# Fitting a minibinder to a greasy, charge-edged site

A surface of aromatic and aliphatic side chains, bordered by charges and exposed backbone, poses an awkward chemical problem. A binder has to cover the greasy parts while giving a partner to the polar groups it takes away from water. Here that surface belongs to a DUF1643 domain-containing protein from a Lokiarchaeota archaeon, and the binder has 64 residues.

Target sequence: MLKPLIIIIRANKTGAYDKLLSDKAKKLVAEHIFDPVWYPYETYKEIFNALCQVEATNNPRVILQWGRVRGREILSTIYKYTLTDDRVKAALFSYTRFHKAVFNFGEIEGTFVSNHEIQTTYRNFDPEWVNFFYLSTGWQEEFFHLCLGKPVNYKILKGPMKGADVTQLSLTWA

Starting binder: DEKKIFLSGDSEEFIKFIKKNFEIIEDYVEENGGKKFTEEDFEKIEKKKDKAVDKFKEEVKKLQ

Predicted structure:
């Protein structure tokens, strides 16, 4: 969903990643060409978290903005969607399939609570993964903005925390 | 089974998959003569999206 993390890590010559990455993660970074392949989740999570620490100082606002930028970059080249009712509703539900294409576990569900609000819930996933939560929030906000053709605002209903079972957002528009 | 992620989420393959999801909706509109969607129409569209996920995963598997 972002540029290959491995390119960014390899370009960093300060040694900042050396003490953050396990030997397995360092091996993955050293070995892989950026072809579209499935990788071990736990090792990727470690690498992504290290990237967030080094490049974003774990600032949620920065990571969320990364999500917005990547969402705009991908979606603005694919489809312009100025829709009413049925088509936009069907388009918004496509987000749940994007999760299935990116992860082989967990799901995200969408529920329209009104004509101006959808709530999205991650289930059976990783409800303690703070950095991904903020990245995905930015991506969702931008995806829905582009599908609806109007600004979308998010509100965290259930944030990532130790012991959480789900994470949940409210997304609203005028 | 081991938890996995598709690392190159902005790859050409993933972008094509996203595009396919929008195409499923537009193709259905054409086949249906532009009529309003019933609940059955939404269910058919979501089923086609599920098949697109399965096909995408199979295509990625072949690249490994």
């Amino acid at each position: 969903m972002l540029k290959p993390l491995i390119i960014i890590i390899r370009a960093n010559k300060t040694g900042a990643y050396d003490k953050l990455l396990s030997d397995k993660a360092k091996k993955l970074v050293a070995e892989h060409i950026f072809d579209p392949v499935w990788y071990p989740y736990e090792t990727y999570k470690e690498i992504f978290n290290a990237l967030c620490q080094v490049e974003a100082t774990n600032n949620p606002r920065v990571i969320l903005q990364w999500g917005r930028v990547r969402g705009r970059e991908i979606l603005s080249t694919i489809y312009k969607y100025t829709l009413t009712d049925d088509r936009v509703k069907a388009a918004l539900f496509s987000y749940t399939r994007f999760h299935k294409a990116v992860f082989n576990f967990g799901e995200i569900e969408g529920t329209f609570v009104s004509n101006h609000e959808i709530q999205t819930t991650y289930r059976n996933f990783d409800p303690e993964w703070v950095n991904f939560f903020y990245l995905s929030t930015g991506w969702q906000e931008e995806f829905f903005h582009l599908c609806l053709g109007k600004p979308v605002n998010y509100k965290i209903l259930k944030g990532p925390m130790k012991g959480a079972d789900v994470t949940q957002l409210s997304l609203t528009w005028a | 089974d081991e938890k996995k992620i598709f690392l190159s989420g902005d790859s050409e393959e993933f972008i094509k998959f996203i595009k396919k999801n929008f195409e499923i909706i537009e193709d259905y509109v054409e086949e249906n003569g532009g009529k309003k969607f019933t609940e059955e129409d939404f269910e058919k569209i979501e089923k086609k999206k599920d098949k697109a996920v399965d096909k995408f995963k199979e295509e990625v598997k072949k690249l490994q």

The binder's extended N-terminal segment runs between the target's V37–Y41 and V102–F105 stretches, and two helices cover the neighboring surface. Each variant is compared with the parent sequence, meaning the best design so far. All structures and binding outcomes here are computed, and none has been measured.

## 1. F14Y/E26Q/Q64H

F14Y/E26Q/Q64H is predicted to bind far worse. In the parent sequence, F14 rests against the target's A101 and V102, E26 hydrogen-bonds to its Y81, and the terminal Q64 touches its V37. A new hydroxyl at 14 could be costly in nonpolar surroundings, but the variant has no reliable placement in which to check that.

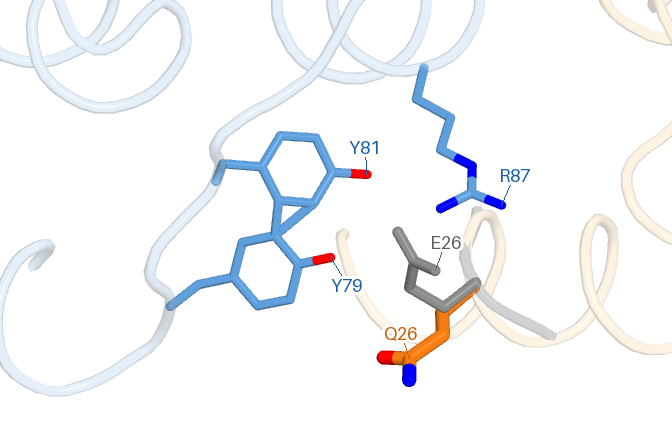
E26Q, overlaid on the earlier pose near target Y79, Y81 and R87, with the old side chain gray, the new one orange and target residues blue. Here and below, any dashes link polar atoms that lie close in one sampled model; some don't hold up in repeat predictions, and the text doesn't count them.

## 2. E13P/E46K

E13P/E46K is predicted to improve binding. Early in the first helix, proline gives up the contact E13 made with target P36. In the second helix, K46 trades a salt bridge and backbone hydrogen bond with target R97 for contact with F93. The binder's F42 also reaches that ring, and its N21 gains a hydrogen bond to target S94. Better coverage of F93 may outweigh the lost ion pair, though neither edit is tested alone. Both carry forward.

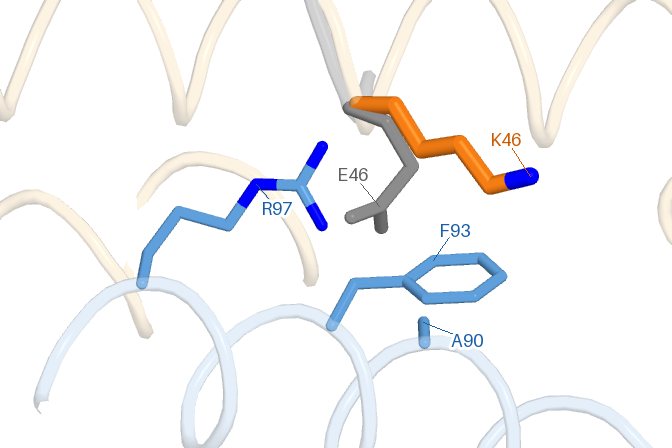
E46K beside target A90, F93 and R97.

## 3. F14M/E26I/L63M

Predicted binding falls sharply with F14M/E26I/L63M. M14 only grazes target F98, A101 and V102, whereas phenylalanine sat against V102. I26 meets target Y79 as well as Y81, and M63 keeps leucine's contact with P36. The binder's N21 also loses its bond to target S94. A flexible methionine may be a poor substitute for the flat ring at 14.

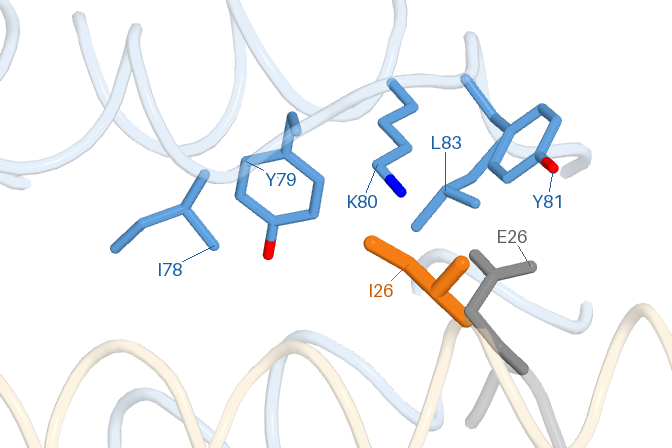
E26I near target I78, Y79, K80, Y81 and L83.

## 4. E39D/F56K/V60F

The E39D/F56K/V60F variant is predicted to bind much worse and cannot be placed with confidence. All of these edits lie in the second helix. They shorten the acid that paired with target K89, put a charge where F56 covered target A101, and add bulk where V60 skimmed target P36–W38. Any of them could be responsible.

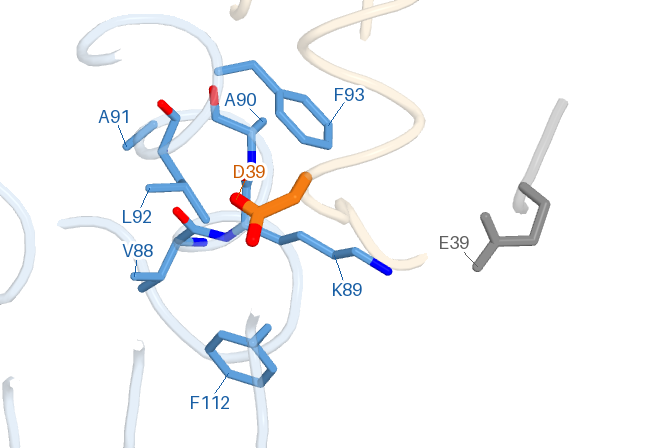
E39D, overlaid on the earlier pose near target K89, A90 and F93.

## 5. S8Y/G9L/K19D

With S8Y/G9L/K19D, the design is predicted to bind better. Serine at 8 touched only target P36, while tyrosine spreads across F34, D35 and P36. L9 reaches target I74 and W139, where glycine made little contact. In the first helix, D19 exchanges lysine's contact with target I78 for a salt bridge to K80. More buried surface and a complementary charge could both contribute, and all three edits join the parent sequence.

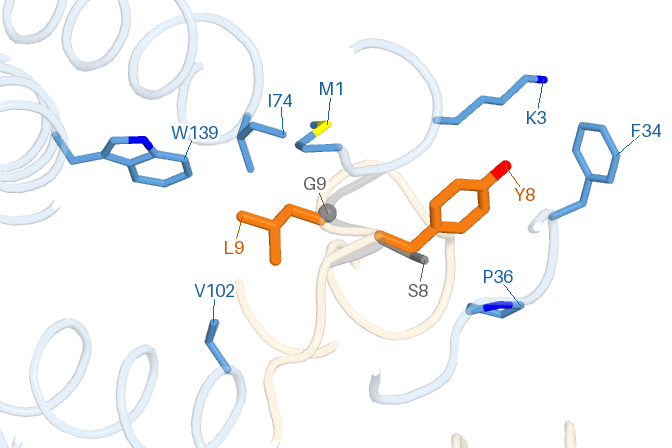
S8Y and G9L among target residues including F34, P36, I74 and W139.

## 6. K3Y/F6Y/I15A

K3Y/F6Y/I15A is predicted to impair binding severely, leaving no dependable pose. The binder's K3 lay against target Y41 and F105, while I15 hardly reached I74. F6 was enclosed by target P36, V37, W38 and V102, a nonpolar niche that may have little room for a hydroxyl.

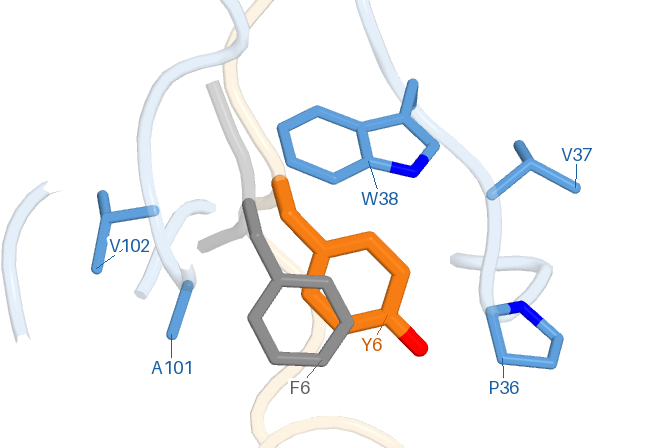
F6Y beside target P36, V37, W38, A101 and V102.

## 7. F14L/E26K/F42N

For F14L/E26K/F42N, the prediction is much weaker binding, with no trustworthy complex. The edits remove the F14 ring from target I74 and V102 and reverse the charge beside target Y81. They also put a small polar amide where F42 spanned target D86, K89, A90 and F93. Lost hydrophobic coverage is a plausible cause.

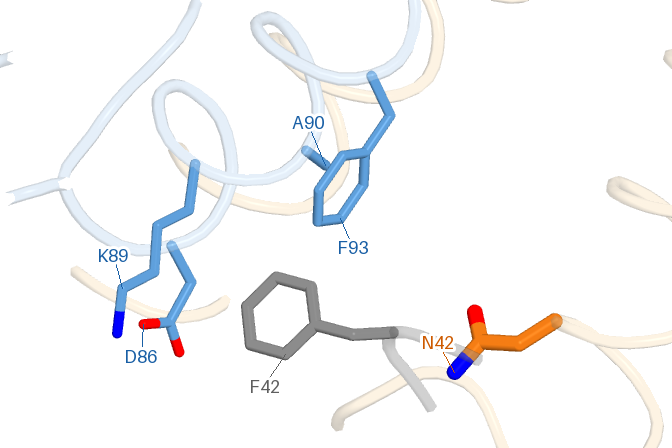
F42N, overlaid on the earlier pose near target D86, K89, A90 and F93.

## 8. K4P/F6E/F42A

K4P/F6E/F42A is predicted to bind far worse, and its position on the target is uncertain. K4 made backbone hydrogen bonds with target N104, and proline has no amide hydrogen to donate. Glutamate brings a charge to the greasy site of F6, while alanine removes the ring that covered target A90 and F93. Each is a reasonable suspect.

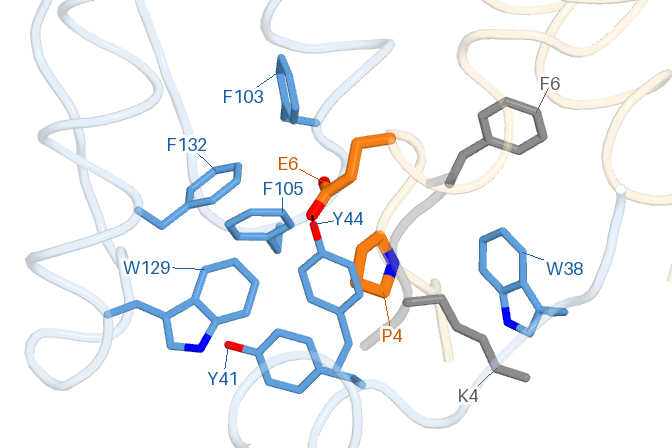
F6E and K4P, shown with target residues including W38, Y41, Y44, F103 and F105.

## 9. K4L/F6P/F42L

A large loss of predicted binding follows K4L/F6P/F42L. L4 still touches target W38 and N104 but loses backbone-to-backbone pairing with N104. P6 loses the backbone bond to target V102, along with contact to P36 and V37. L42 retains only target A90 and F93. Since these side chains are all nonpolar, the result suggests that the site also needs backbone pairing and a matching shape.

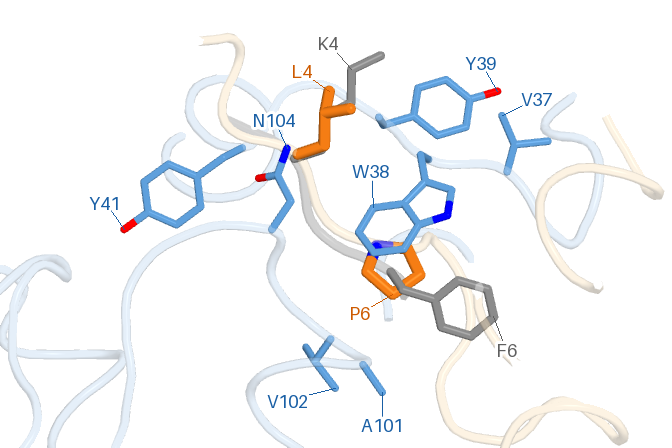
K4L and F6P near target V37, W38, V102 and N104.

## 10. E2R/F6W/I15T

E2R/F6W/I15T is predicted to impair binding greatly, and no convincing pose emerges. E2 bonded to target N104 through its backbone, which arginine could also do, and I15 was peripheral. Tryptophan may be too large for the space F6 occupies between target W38 and V102, although that edit is not isolated.

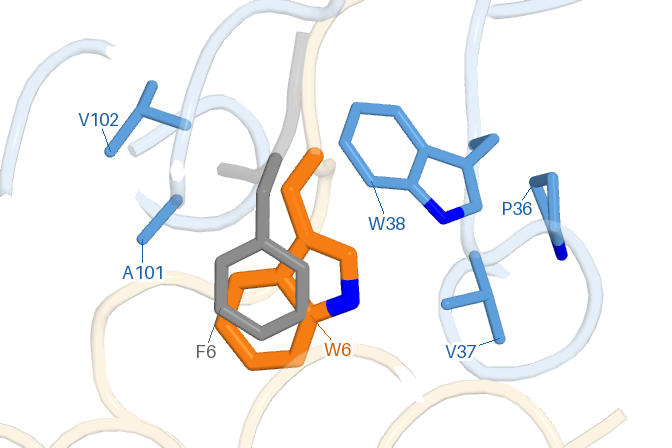
F6W beside target P36, V37, W38, A101 and V102.

## 11. K36L/D50L/V60I

The design carrying K36L/D50L/V60I is predicted to bind much worse and has no well-defined placement. K36, in the loop between the helices, touched target D86, and V60 touched W38. D50 formed salt bridges with target R97 and K100, which leucine cannot replace. Leaving those charges unpartnered may account for part of the loss.

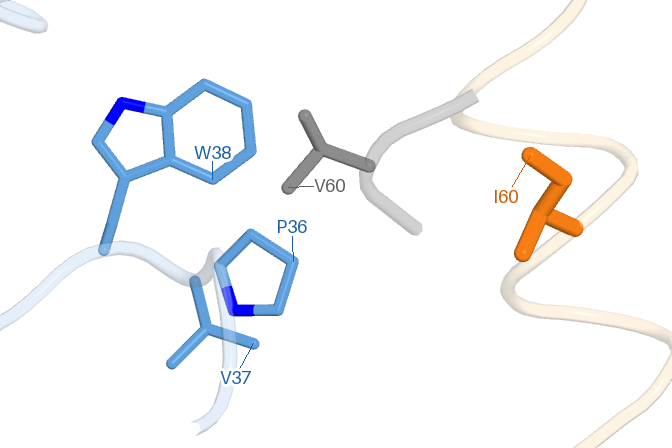
V60I, overlaid on the earlier pose near target P36, V37 and W38.

## 12. F14L/E26Y/F56M

F14L/E26Y/F56M brings a steep drop in predicted binding, without a credible docked structure. Aliphatic chains replace the rings at 14, beside target I74 and V102, and at 56, beside target W38 and A101. A bulky tyrosine replaces the acid next to target Y81. The lost rings may have supported the binder's own fold as well as the interface.

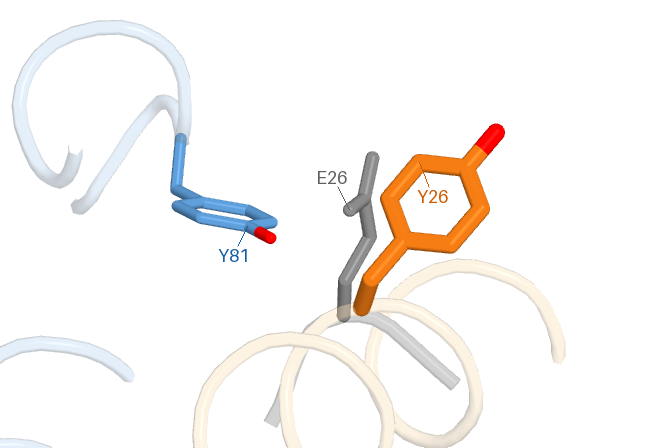
E26Y, overlaid on the earlier pose next to target Y81.

## 13. K4R/I5F/K57R

K4R/I5F/K57R is predicted to bind far worse. R4 keeps the backbone bonds to target N104, and F5 keeps the one to Y39. The ring at 5 still meets target Y44 and F103 and reaches L2, but loses isoleucine's contact with V102. R57 leaves target W38 for a hydrogen bond to the K100 backbone. A poorer fit at 5 is possible, but these modest shifts do not clearly explain so large a loss.

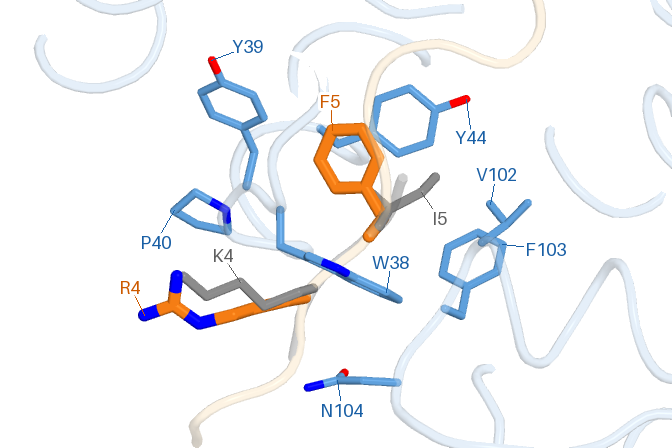
I5F and K4R among target residues including W38, Y39, Y44, F103 and N104.

## 14. K3V/E26D/K46M

With K3V/E26D/K46M, predicted binding is much poorer and the pose is unresolved. Valine shortens the chain that lay along target Y41 and F105, and aspartate shortens the one touching Y81. Methionine removes the charge beside target F93. Reduced reach toward the aromatic rings might matter, but there are no reliable new contacts to judge by.

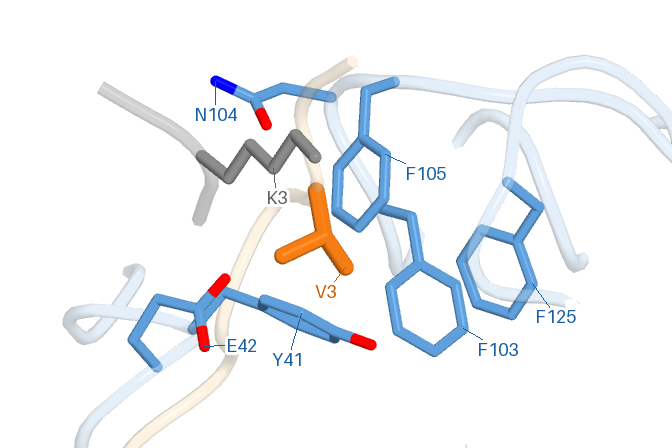
K3V, overlaid on the earlier pose near target Y41, N104 and F105.

## 15. N21D/F37Y/L63F

N21D/F37Y/L63F is predicted to impair binding heavily, with no secure placement. N21 sat against target S94 and F98, where aspartate would risk burying a charge. F37, between the helices, touched target D86 and bonded to it through the backbone, and L63 touched P36. Enlarging either could crowd its surroundings.

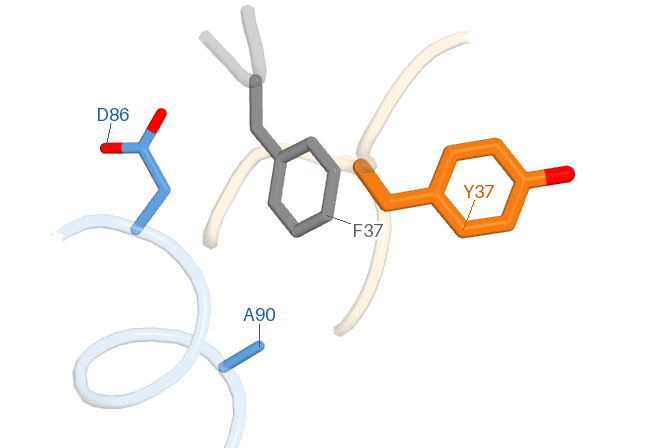
F37Y, overlaid on the earlier pose near target D86 and A90.

## 16. E2R/E26T/Q64I

The E2R/E26T/Q64I variant is predicted to bind worse. Each position keeps its partner: R2 bonds through its backbone to target N104, T26 touches Y81, and I64 touches V37. Elsewhere, the binder's F6 loses contact with target V37 and its V60 with W38. The contacts at the edited sites offer no explanation.

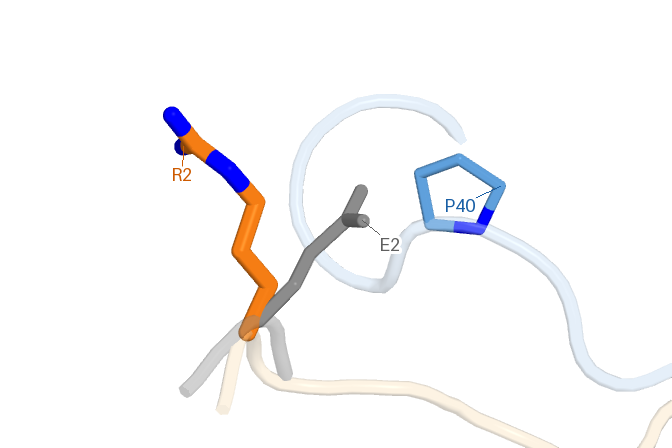
E2R near target P40.

## 17. L7V/F42Y/K49M

L7V/F42Y/K49M is predicted to improve binding. V7 preserves leucine's backbone bond to target M1 and its contacts with L2, Y39 and Y44. Y42 stays against target K89 and A90, leaves F93, and gains a hydrogen bond to the D86 backbone. M49 gives up lysine's hydrogen bond to target S94 and contact with R97, lying against F93 and S94 instead. The binder's Y8 also gains a hydrogen bond to target Y39.

A hydroxyl with a partner and an uncharged chain over F93 both make chemical sense, though their contributions cannot be separated. The three edits enter the parent sequence.

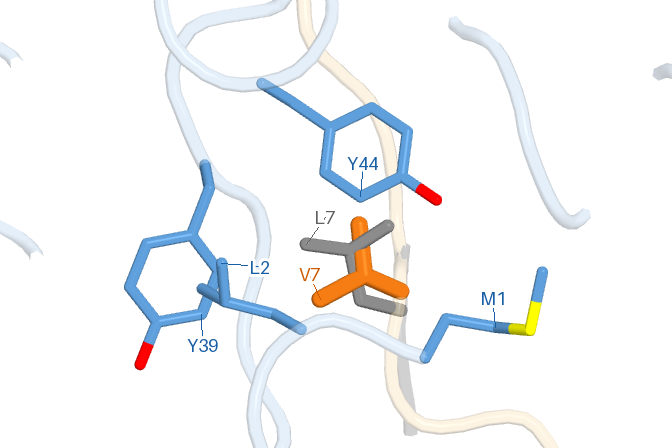
L7V beside target M1, L2, Y39 and Y44.

## 18. I5K/F6A

I5K/F6A is predicted to bind far worse. The pose shifts, with the extended segment slipping by two residues. K5 takes over the contacts of the binder's K3 with target Y41 and F105, and A6 pairs with target N104 as K4 did. V7 moves into the former place of I5, against target V102 and F103. The slip suggests that this site favors a branched hydrophobic residue over lysine, and that I5 and F6 help set the register.

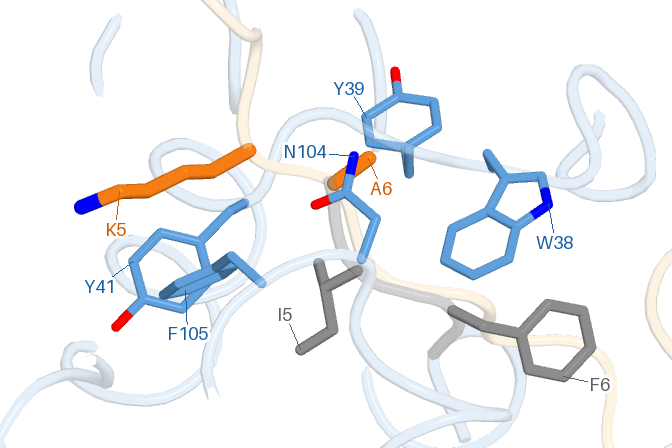
I5K and F6A, with the old binder overlaid on the new pose near target W38, Y39, Y41, N104 and F105.

## 19. F6A/S11E

F6A/S11E is predicted to impair binding. A6 retains the backbone bond to target V102 and still touches W38 and V102, but no longer reaches P36 or V37. E11 swaps serine's contact with target P36 for a salt bridge to R70, and the binder's Y8 loses its hydrogen bond to target Y39. The new ion pair apparently does not make up for the lost contacts.

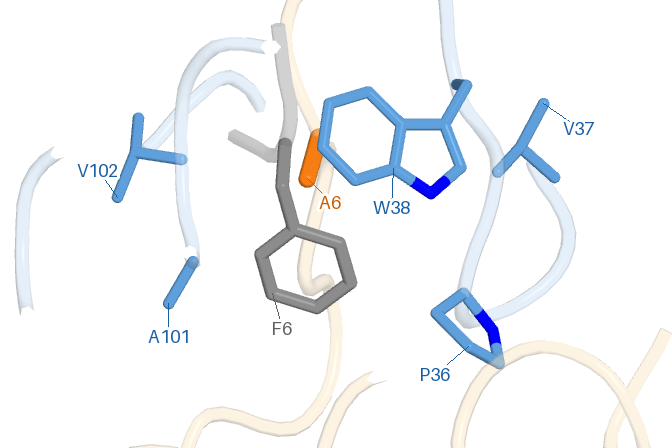
F6A beside target P36, V37, W38, A101 and V102.

## The resulting design

Variant 17 is the best overall and is predicted to bind far better than the starting binder, with a confidently modelled interface. It carries L7V/S8Y/G9L/E13P/K19D/F42Y/E46K/K49M.

Final binder: DEKKIFVYLDSEPFIKFIDKNFEIIEDYVEENGGKKFTEEDYEKIKKKMDKAVDKFKEEVKKLQ

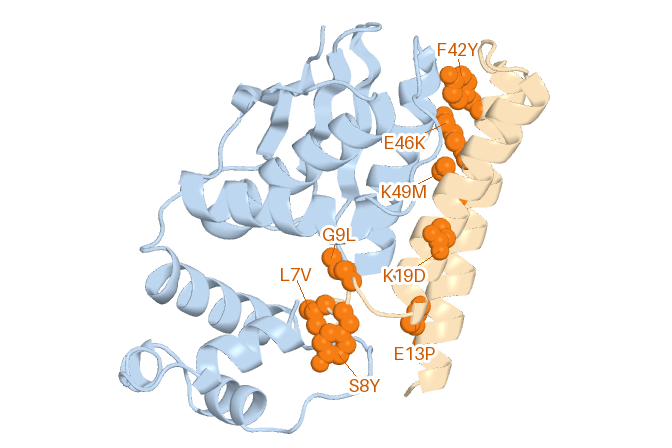
The whole final complex, with the target pale blue, the binder pale orange and side chains that differ from the start as orange spheres.

## What this target wants

The predictions favor an extended binder segment, positions 3–7, whose backbone pairs with target M1, Y39, Y41, V102 and N104. They favor a branched hydrophobic residue at 5, phenylalanine at 6, and valine or leucine at 7. Tyrosine at 8 and leucine at 9 extend the coverage to target D35, Y39 and I74.

On the helices, the models favor nonpolar contact from F14, F17, I18, F22 and F56, chiefly with target I78, F98, A101 and V102. Polar groups fit where they have partners: binder D10 with target R70, N21 with S94, D50 with R97, and Y42 with the D86 backbone. The long chains of K46 and M49 suit target F93.

The predictions argue against proline in the paired segment, added charge at the nonpolar sites, and giving up the ring at 42. Every variant that replaces F6, F14 or E26 is also predicted to bind worse. Those edits always come with others, so the case for keeping these residues rests on a recurring pattern.